# Designing a minibinder for bacterial N-acetylglutamate synthase

Target, bacterial N-acetylglutamate synthase: MAEFRIETPRLVLRDWRGEDWPPFFAGTNTPAVMRWLGGVMDQAAEDGARERLEGYARTHGHTFWAVERKADGAILGFCGLKKCNQAGGPLGDFEIGWRLREDAWGQGFAREAAEAAMAAGFEHFGAPHIVALTVDGNAASWGLMRRLGMERRADLDFANADFDPVSGRIIVYSITRAQWQAGRA

Starting binder: GEIEVDAVDPQGRRRRYRFELKDATPAELRAARTVAVQYLERFLPNDDVDADELAAILQDFVASKGRPWLN

In silico complex, binder last:
């Protein structure tokens, strides 16, 4: 099978390899990283996340890809594209996601990865638009969505009855291909 | 387990969608059926249903076990 790969100045976004998973979970399955994401995962949840991400690549040719730092080969986290699967949400839309280990924050890596993933979505995968999902409390995350040029879509907010931070409310940002193209000028 | 959804396409024809979902409890099958109905409500009116995509979305929904992927 051909391996999907995107290079940026400092990063490689690529399909997962078996050896990626231990350092990925060690770095990202922590209280700080998982604060707004339902908390630290147990082993079964980790196994499920791996199966989902590897399976997505097989069925769609895209996933939330492994993010490798070129300088030292470290697995920083994931960034990429999936199709939204949340009840009440923008089902079937391309959804961009990122999650990096805490010692990789504040260095522009998430933005660098997300810009590359967004470009792949529009140019390689033919996305008509891309959505991103978070909660109001996660200002770092929706702040990045704004810096990527994404628009707040309060009209698309939805409840997730199975997710339980205080509100249960998921907020949505989106960007169309036309908006993305205009921002590149 | 299996779920089944009946729908009517834009031409008035009856469509039946069946999906086999791995490792799903009865409650998860019921929830997945709701997701399938929502997907069909969105995409069937424009004849844009991709059944393989929907199957993958439903299997991913069941596998998430109530933990959404958020940023």

Every structure and binding outcome here is a computational prediction, and none comes from an experiment.

## The helices and the C-terminal tail

Binder V35, in the first helix, rests against target A87 and L91. What happens when V35W replaces this small hydrophobic side chain with a large one?

Result: Computed binding goes down sharply, and the starting design remains the baseline. The variant cannot be placed reliably on the target, so there are no new contacts to inspect. Tryptophan may simply need more room than this patch offers.

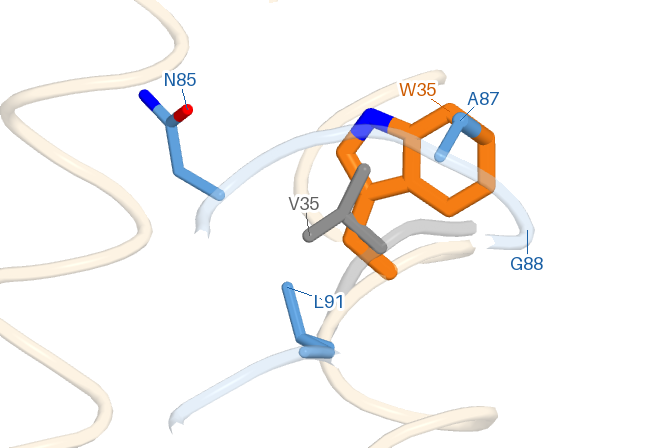
V35W, with the old side chain in gray, the new one in orange, and target N85, A87, G88 and L91 in blue. Each close-up shows one of several predicted models, with close polar atoms joined by dashes; a bond that most other predictions lack is treated as absent in the text.

In the binder's second helix, E53 forms a salt bridge with target K83. How does E53D fare, with the same charge on a side chain one carbon shorter?

Result: Predicted affinity rises, and E53D joins the baseline. D53 keeps the bridge and adds a hydrogen bond to target H60. Further along the helix, binder D60 gains a salt bridge with target K82, and binder F61 meets target N85. The shorter acid may let the helix settle more snugly.

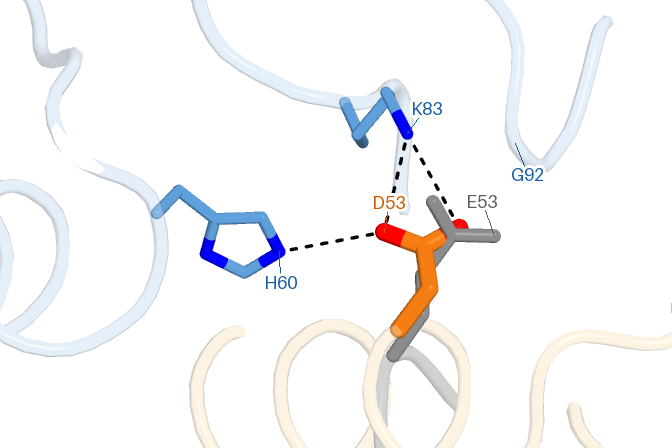
E53D beside target H60, K83 and G92.

W69, in the loop that forms the binder's tail, sits among target A49, R52, L53, F64, F78, K82 and R99, while its backbone hydrogen-bonds to target Q86. What does W69Y do in this largely hydrophobic pocket?

Result: Computed binding stays about level, so the baseline keeps tryptophan. Tyrosine retains the backbone bond but packs only against target F64 and F78. Elsewhere, binder D53 gains packing against target K83, and binder V35 loses target A87. Contact with the pocket's aromatic residues may supply much of what tryptophan offers.

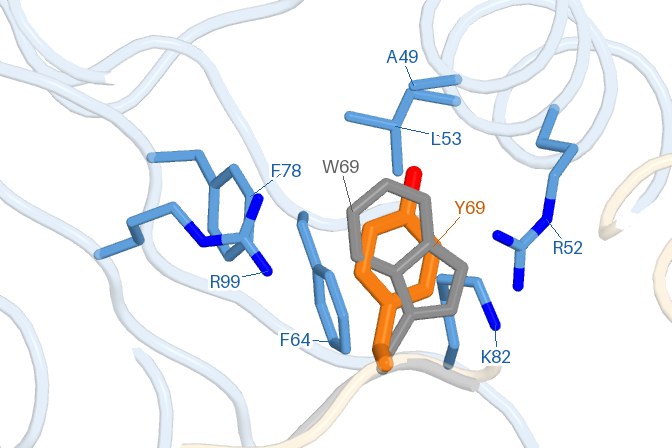
W69Y among target A49, R52, L53, F64, F78, K82 and R99.

Binder F61 and S64, in the second helix, lie against target N85 and graze target R52, respectively, while P68 in the tail touches target Q86 and F163. What comes of changing them together in F61L/S64Y/P68Y?

Result: Predicted affinity falls steeply, and the variant is dropped. Y64 reaches target G48 and R52, and Y68 adds target N160, but L61 only brushes target N85. Binder A63 also leaves target R52, and binder R67 loses its hydrogen bonds to the backbone of target G38 and G39. The added bulk may displace the tail, though no single change can be blamed.

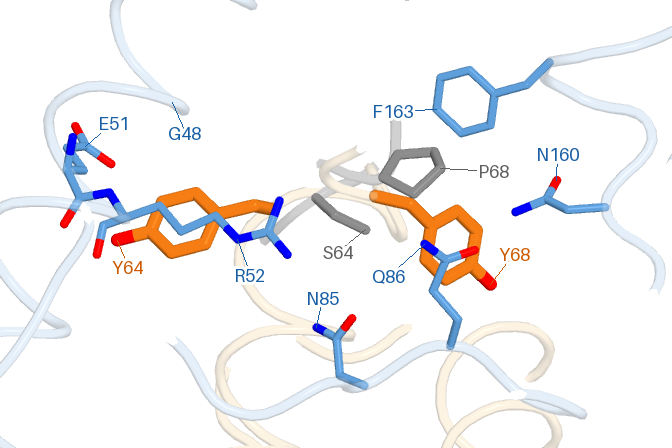
S64Y and P68Y with target G48, E51, R52, N85, Q86, N160 and F163.

## Around target E51, R52 and L53

Binder K22 lies in a loop and makes no lasting contact with the target. Does the longer reach of arginine in K22R matter?

Result: Predicted affinity hardly moves, and K22 stays. R22 does form a salt bridge with target E51, but such a pair may earn little more than it costs in lost hydration and flexibility.

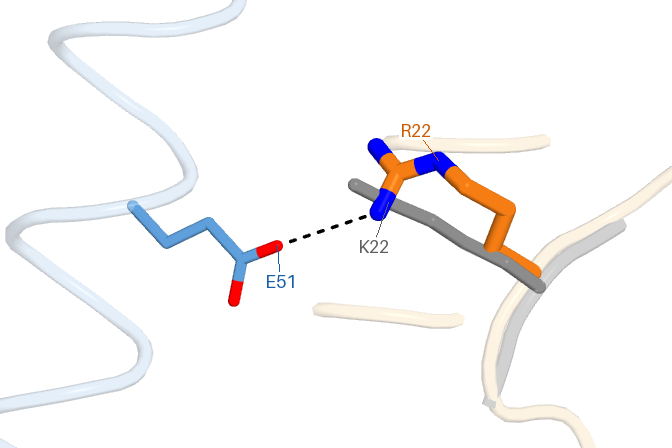
K22R near target E51.

D60, in the binder's second helix, makes salt bridges with target R52 and K82, leans on target Y56 and hydrogen-bonds to target N85. What follows when D60R reverses its charge?

Result: Computed binding goes far down, and the baseline keeps D60. No dependable bound arrangement emerges. The likely explanation is that arginine replaces attraction with repulsion from the basic target residues, and its size may add to the trouble.

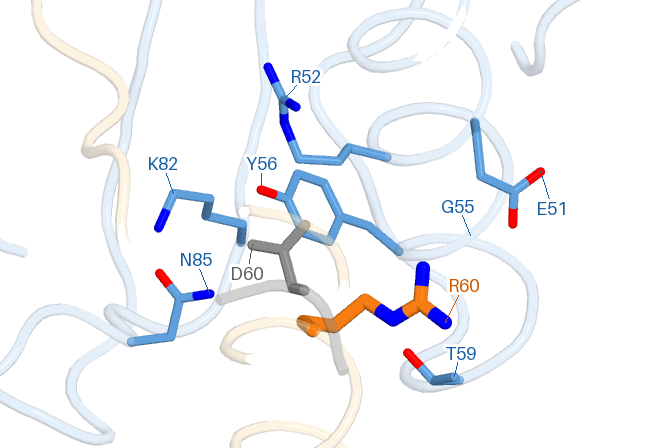
D60R with target E51, R52, G55, Y56, T59, K82 and N85.

## The tail's pockets

Binder W69 still occupies the pocket lined by target A49, R52, L53, F64, F78, K82 and R99. How does W69F, a smaller ring with no polar group, compare?

Result: Computed binding goes up, and W69F is carried forward. F69 keeps the backbone bond to target Q86 and all those pocket partners except R99. Binder R42 now packs against target P90 and binder L70 against target T134, while binder F61 loses target N85. A compact, nonpolar ring probably fits best here, and tyrosine's hydroxyl may cancel the benefit of being smaller than tryptophan.

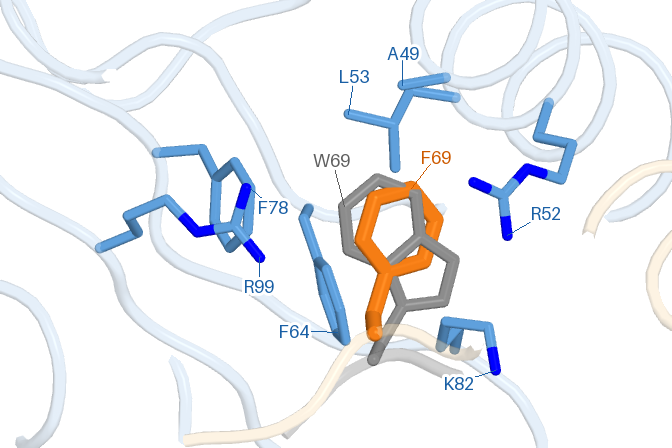
W69F surrounded by target A49, R52, L53, F64, F78, K82 and R99.

The binder's C-terminal residue, N71, hydrogen-bonds through its side chain to the backbone of target I96 and W98 and nestles against target G97, W98 and M145. Its own backbone bonds to target L133, T134 and N138. What is the effect of a shorter polar side chain, N71T?

Result: There is little change in predicted affinity, and N71 remains. Threonine still bonds to the backbone of target W98 and gains a main-chain bond to target S141, but gives up target I96, T134 and M145. Binder F69 also loses target F78. A small side chain that preserves the W98 bond may be enough.

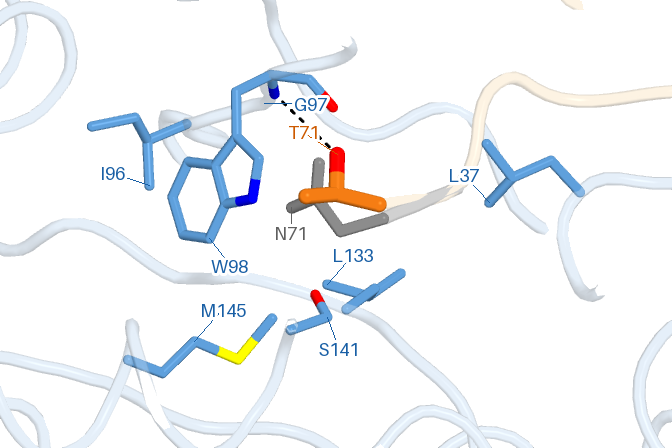
N71T with target L37, I96, G97, W98, L133, S141 and M145.

## The rim of the interface and beyond

S64, late in the binder's second helix, only skims target R52. What happens when S64A removes its hydroxyl?

Result: Computed binding holds steady, and the baseline is unchanged. Alanine makes firmer contact with target R52, but its methyl group apparently adds too little to matter.

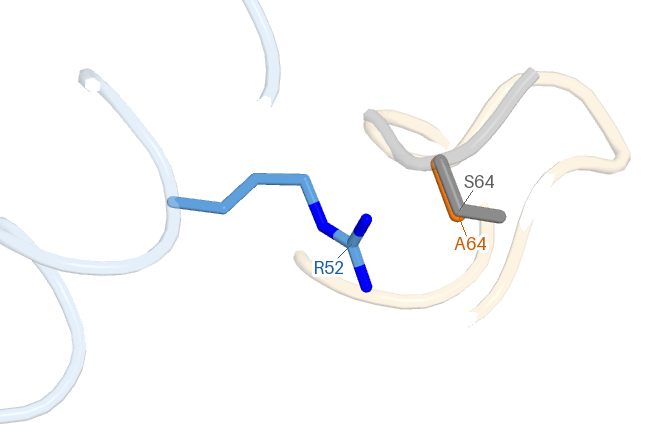
S64A next to target R52.

V8 belongs to the binder's first strand and has no regular partner on the target. Does the extra carbon of V8I make a difference?

Result: Predicted affinity is much the same, so valine stays. Isoleucine forms no lasting target contact either, which probably explains the indifference.

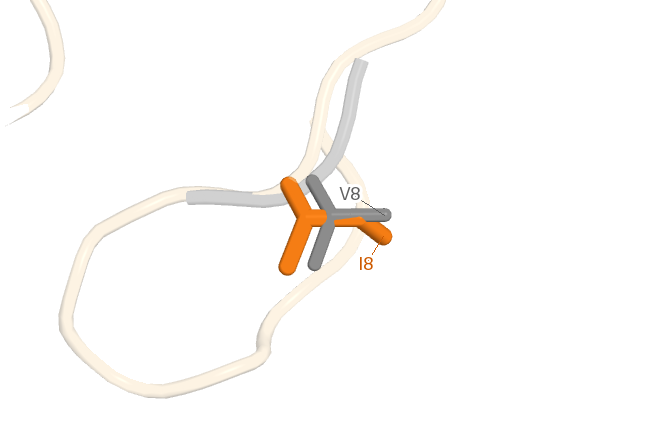
V8I, with no target residue near enough to draw.

Binder F43, in the first helix, touches target G92. Binder S64 skims target R52, and binder K65, in the loop just after it, has no steady partner. How does F43H/S64A/K65R perform?

Result: Predicted affinity rises, and all three changes enter the baseline. H43 hydrogen-bonds to the backbone of target L91, A64 lightly brushes target R52 and N85, and R65 stays free. Binder Y39 also replaces binder Q38 in packing against target L91. The histidine bond is a plausible cause, since S64A alone is neutral and R65 finds no partner, but no variant isolates F43H.

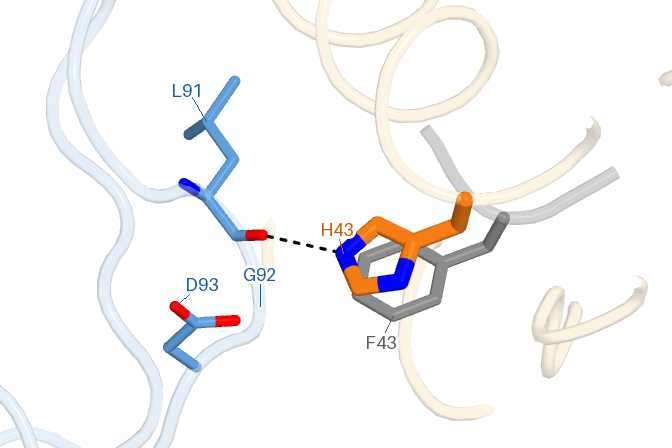
F43H beside target L91, G92 and D93.

Binder D47 sits in the loop between the helices, without persistent target contact. What does removing its charge through D47N do?

Result: Computed binding is essentially unchanged, and the change is not kept. N47 also finds no partner, suggesting that this charge matters little to the interface.

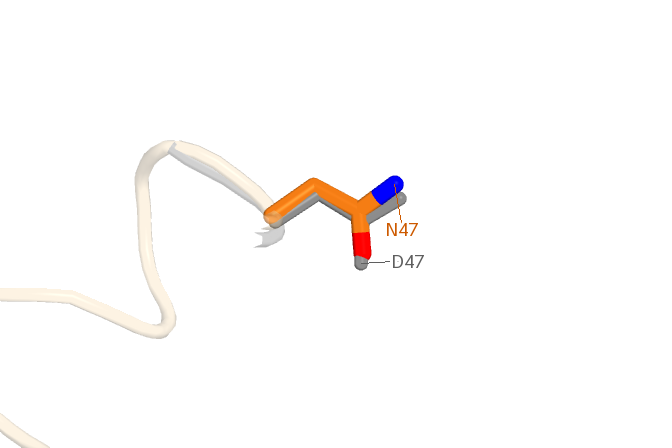
D47N, with no target residue close enough to show.

## The C-terminus and the binder's body

Binder V35 touches target A87 and L91, binder F69 fills the pocket around target F64 and F78, and binder N71 bonds to the backbone of target I96 and W98. What if V35L/F69Y/N71W enlarges all three?

Result: Predicted affinity falls a long way, and the baseline stands. L35 keeps valine's partners, but the binder shifts. W71 takes over the pocket at target R52, L53, F64 and K82, while Y69 moves out to target D162 and F163. Binder R67 loses contacts with target G38, G39 and M41. Tryptophan may compete for the aromatic pocket and pull the tail out of register, although the combined changes obscure each one's share.

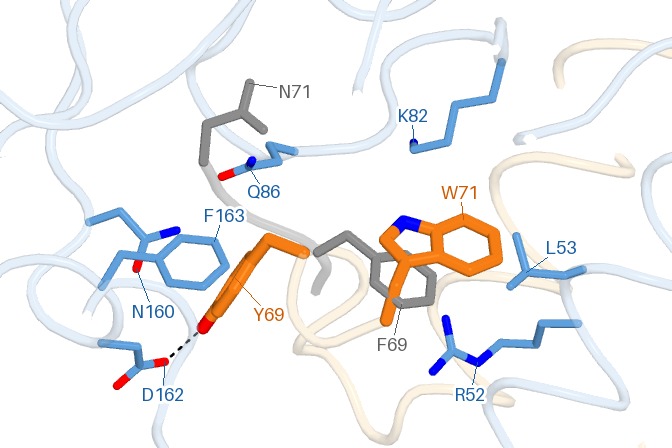
F69Y and N71W, with the old binder laid onto the new pose, near target R52, L53, K82, D162 and F163.

Leucine is about the size of asparagine but nonpolar. With binder N71 bonded to the backbone of target I96 and W98, how does N71L alone fare?

Result: Computed binding goes down markedly, so asparagine is retained. L71 still fits against target G97, W98 and M145 and keeps most of its main-chain bonding, but the side-chain hydrogen bonds vanish. Binder R67 also stops packing against target G38. Set beside the tolerated threonine, this suggests that the site needs a polar partner for the target's backbone.

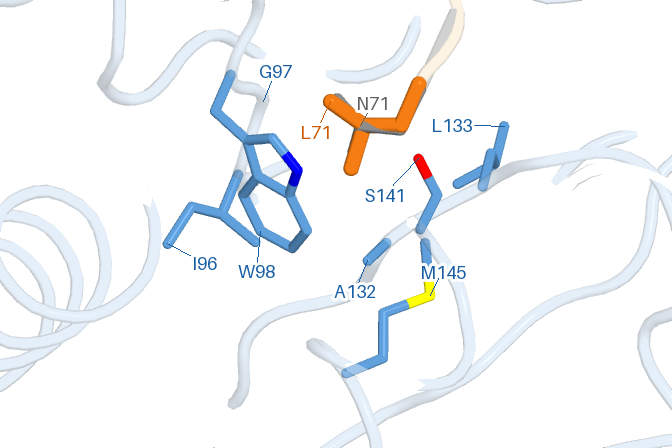
N71L among target I96, G97, W98, A132, L133, S141 and M145.

Binder D60 engages target R52, Y56 and N85, binder A64 brushes target R52 and N85, and binder N71 holds the target strand from I96 to W98. What happens when D60T/A64R/N71D redistributes charge among them?

Result: A large fall in predicted affinity leaves the baseline as it is. The binder repositions, with T60 scarcely reaching target R52 and N85 and R64 pairing with target D162. D71 leaves the strand for salt bridges with target R52 and K82 and a hydrogen bond to target Y56. The new acid may be drawn to the basic patch that D60 vacates, unseating the tail, but none of these changes is tested alone.

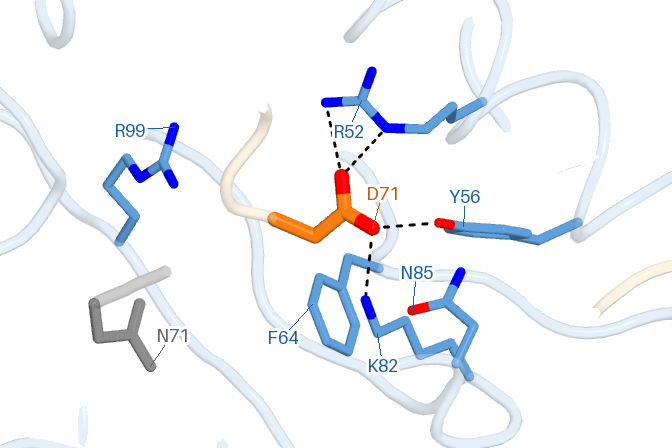
N71D, with the old binder laid onto the new pose, near target R52, Y56, F64, K82, N85 and R99.

Back on the binder's first strand, V8 still lacks a consistent target contact. How does V8I behave on the present baseline?

Result: Once again computed binding barely moves, and valine is kept. I8 remains uninvolved with the target, so its extra carbon presumably has nothing to contribute there.

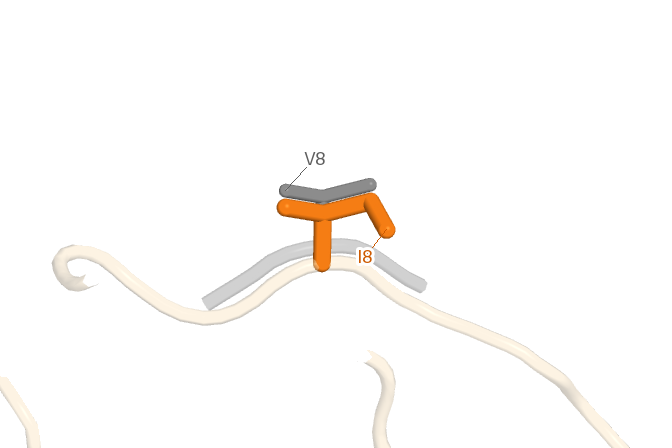
V8I on the binder's strand, with no target residue in drawing range.

Binder N71 tucks its neutral amide against target G97, W98 and M145, bonding to the backbone of target I96 and W98. What does the long, positive side chain of N71R do here?

Result: Predicted affinity falls heavily, and the variant is set aside. R71 gains a salt bridge with target E95 and still touches target G97 and W98, but asparagine's hydrogen bonds are gone. Binder F69 also loses target A49, L53 and K82, although binder D60 regains its bridge to target K82. Arginine seems too long for the site, disturbing the neighboring pocket as well.

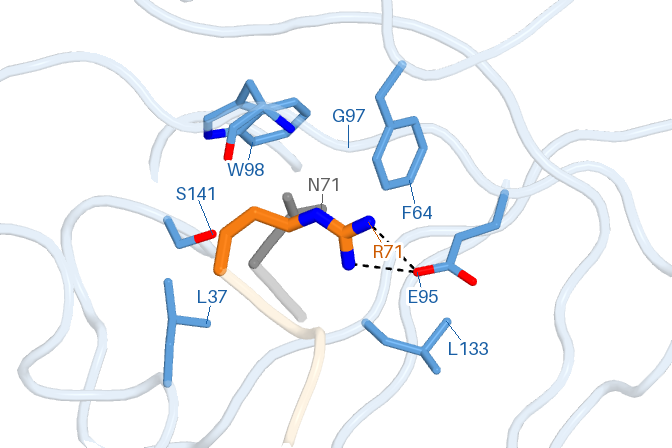
N71R with target L37, F64, E95, G97, W98, L133 and S141.

## The whole interface

The best design carries F43H/E53D/S64A/K65R/W69F, and its predicted affinity is far above that of the start, with a confidently modelled interface.

Final binder: GEIEVDAVDPQGRRRRYRFELKDATPAELRAARTVAVQYLERHLPNDDVDADDLAAILQDFVAARGRPFLN

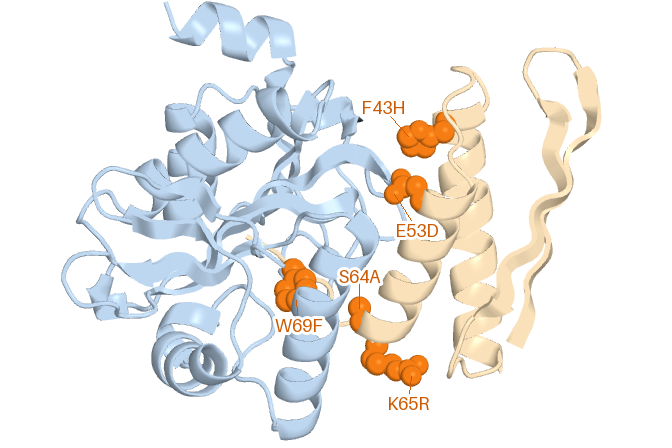
The final complex, with the target in pale blue, the binder in pale orange, and side chains that differ from the start as orange spheres.

The predictions favor a tail anchored at two distinct sites. Binder position 69 does best with phenylalanine, ahead of tryptophan or tyrosine, in the pocket around target L53, F64 and F78. Position 71 suits a small, neutral, polar residue, asparagine or threonine, that can bond to the backbone of target W98. Around them, binder R67 holds target G38 and G39, while binder P68 and L70 rest against target F163.

On the binder's second helix, the predictions favor aspartate at 53 and 60, facing target K83 and R52. On the first, they favor a modest hydrophobic residue such as valine at 35, against target A87 and L91. Binder R42 pairs with target D93, and histidine at 43 may help, though its evidence comes only from a combined variant.

The changes to avoid are tryptophan at 35, arginine at 60, and leucine or arginine at 71, along with combinations whose bulk or charge disturbs the tail. Conservative changes at binder positions 8, 22 and 47 offer little. Above all, computed binding appears to gain nothing from a new salt bridge or a larger ring if the tail loses its hold in exchange.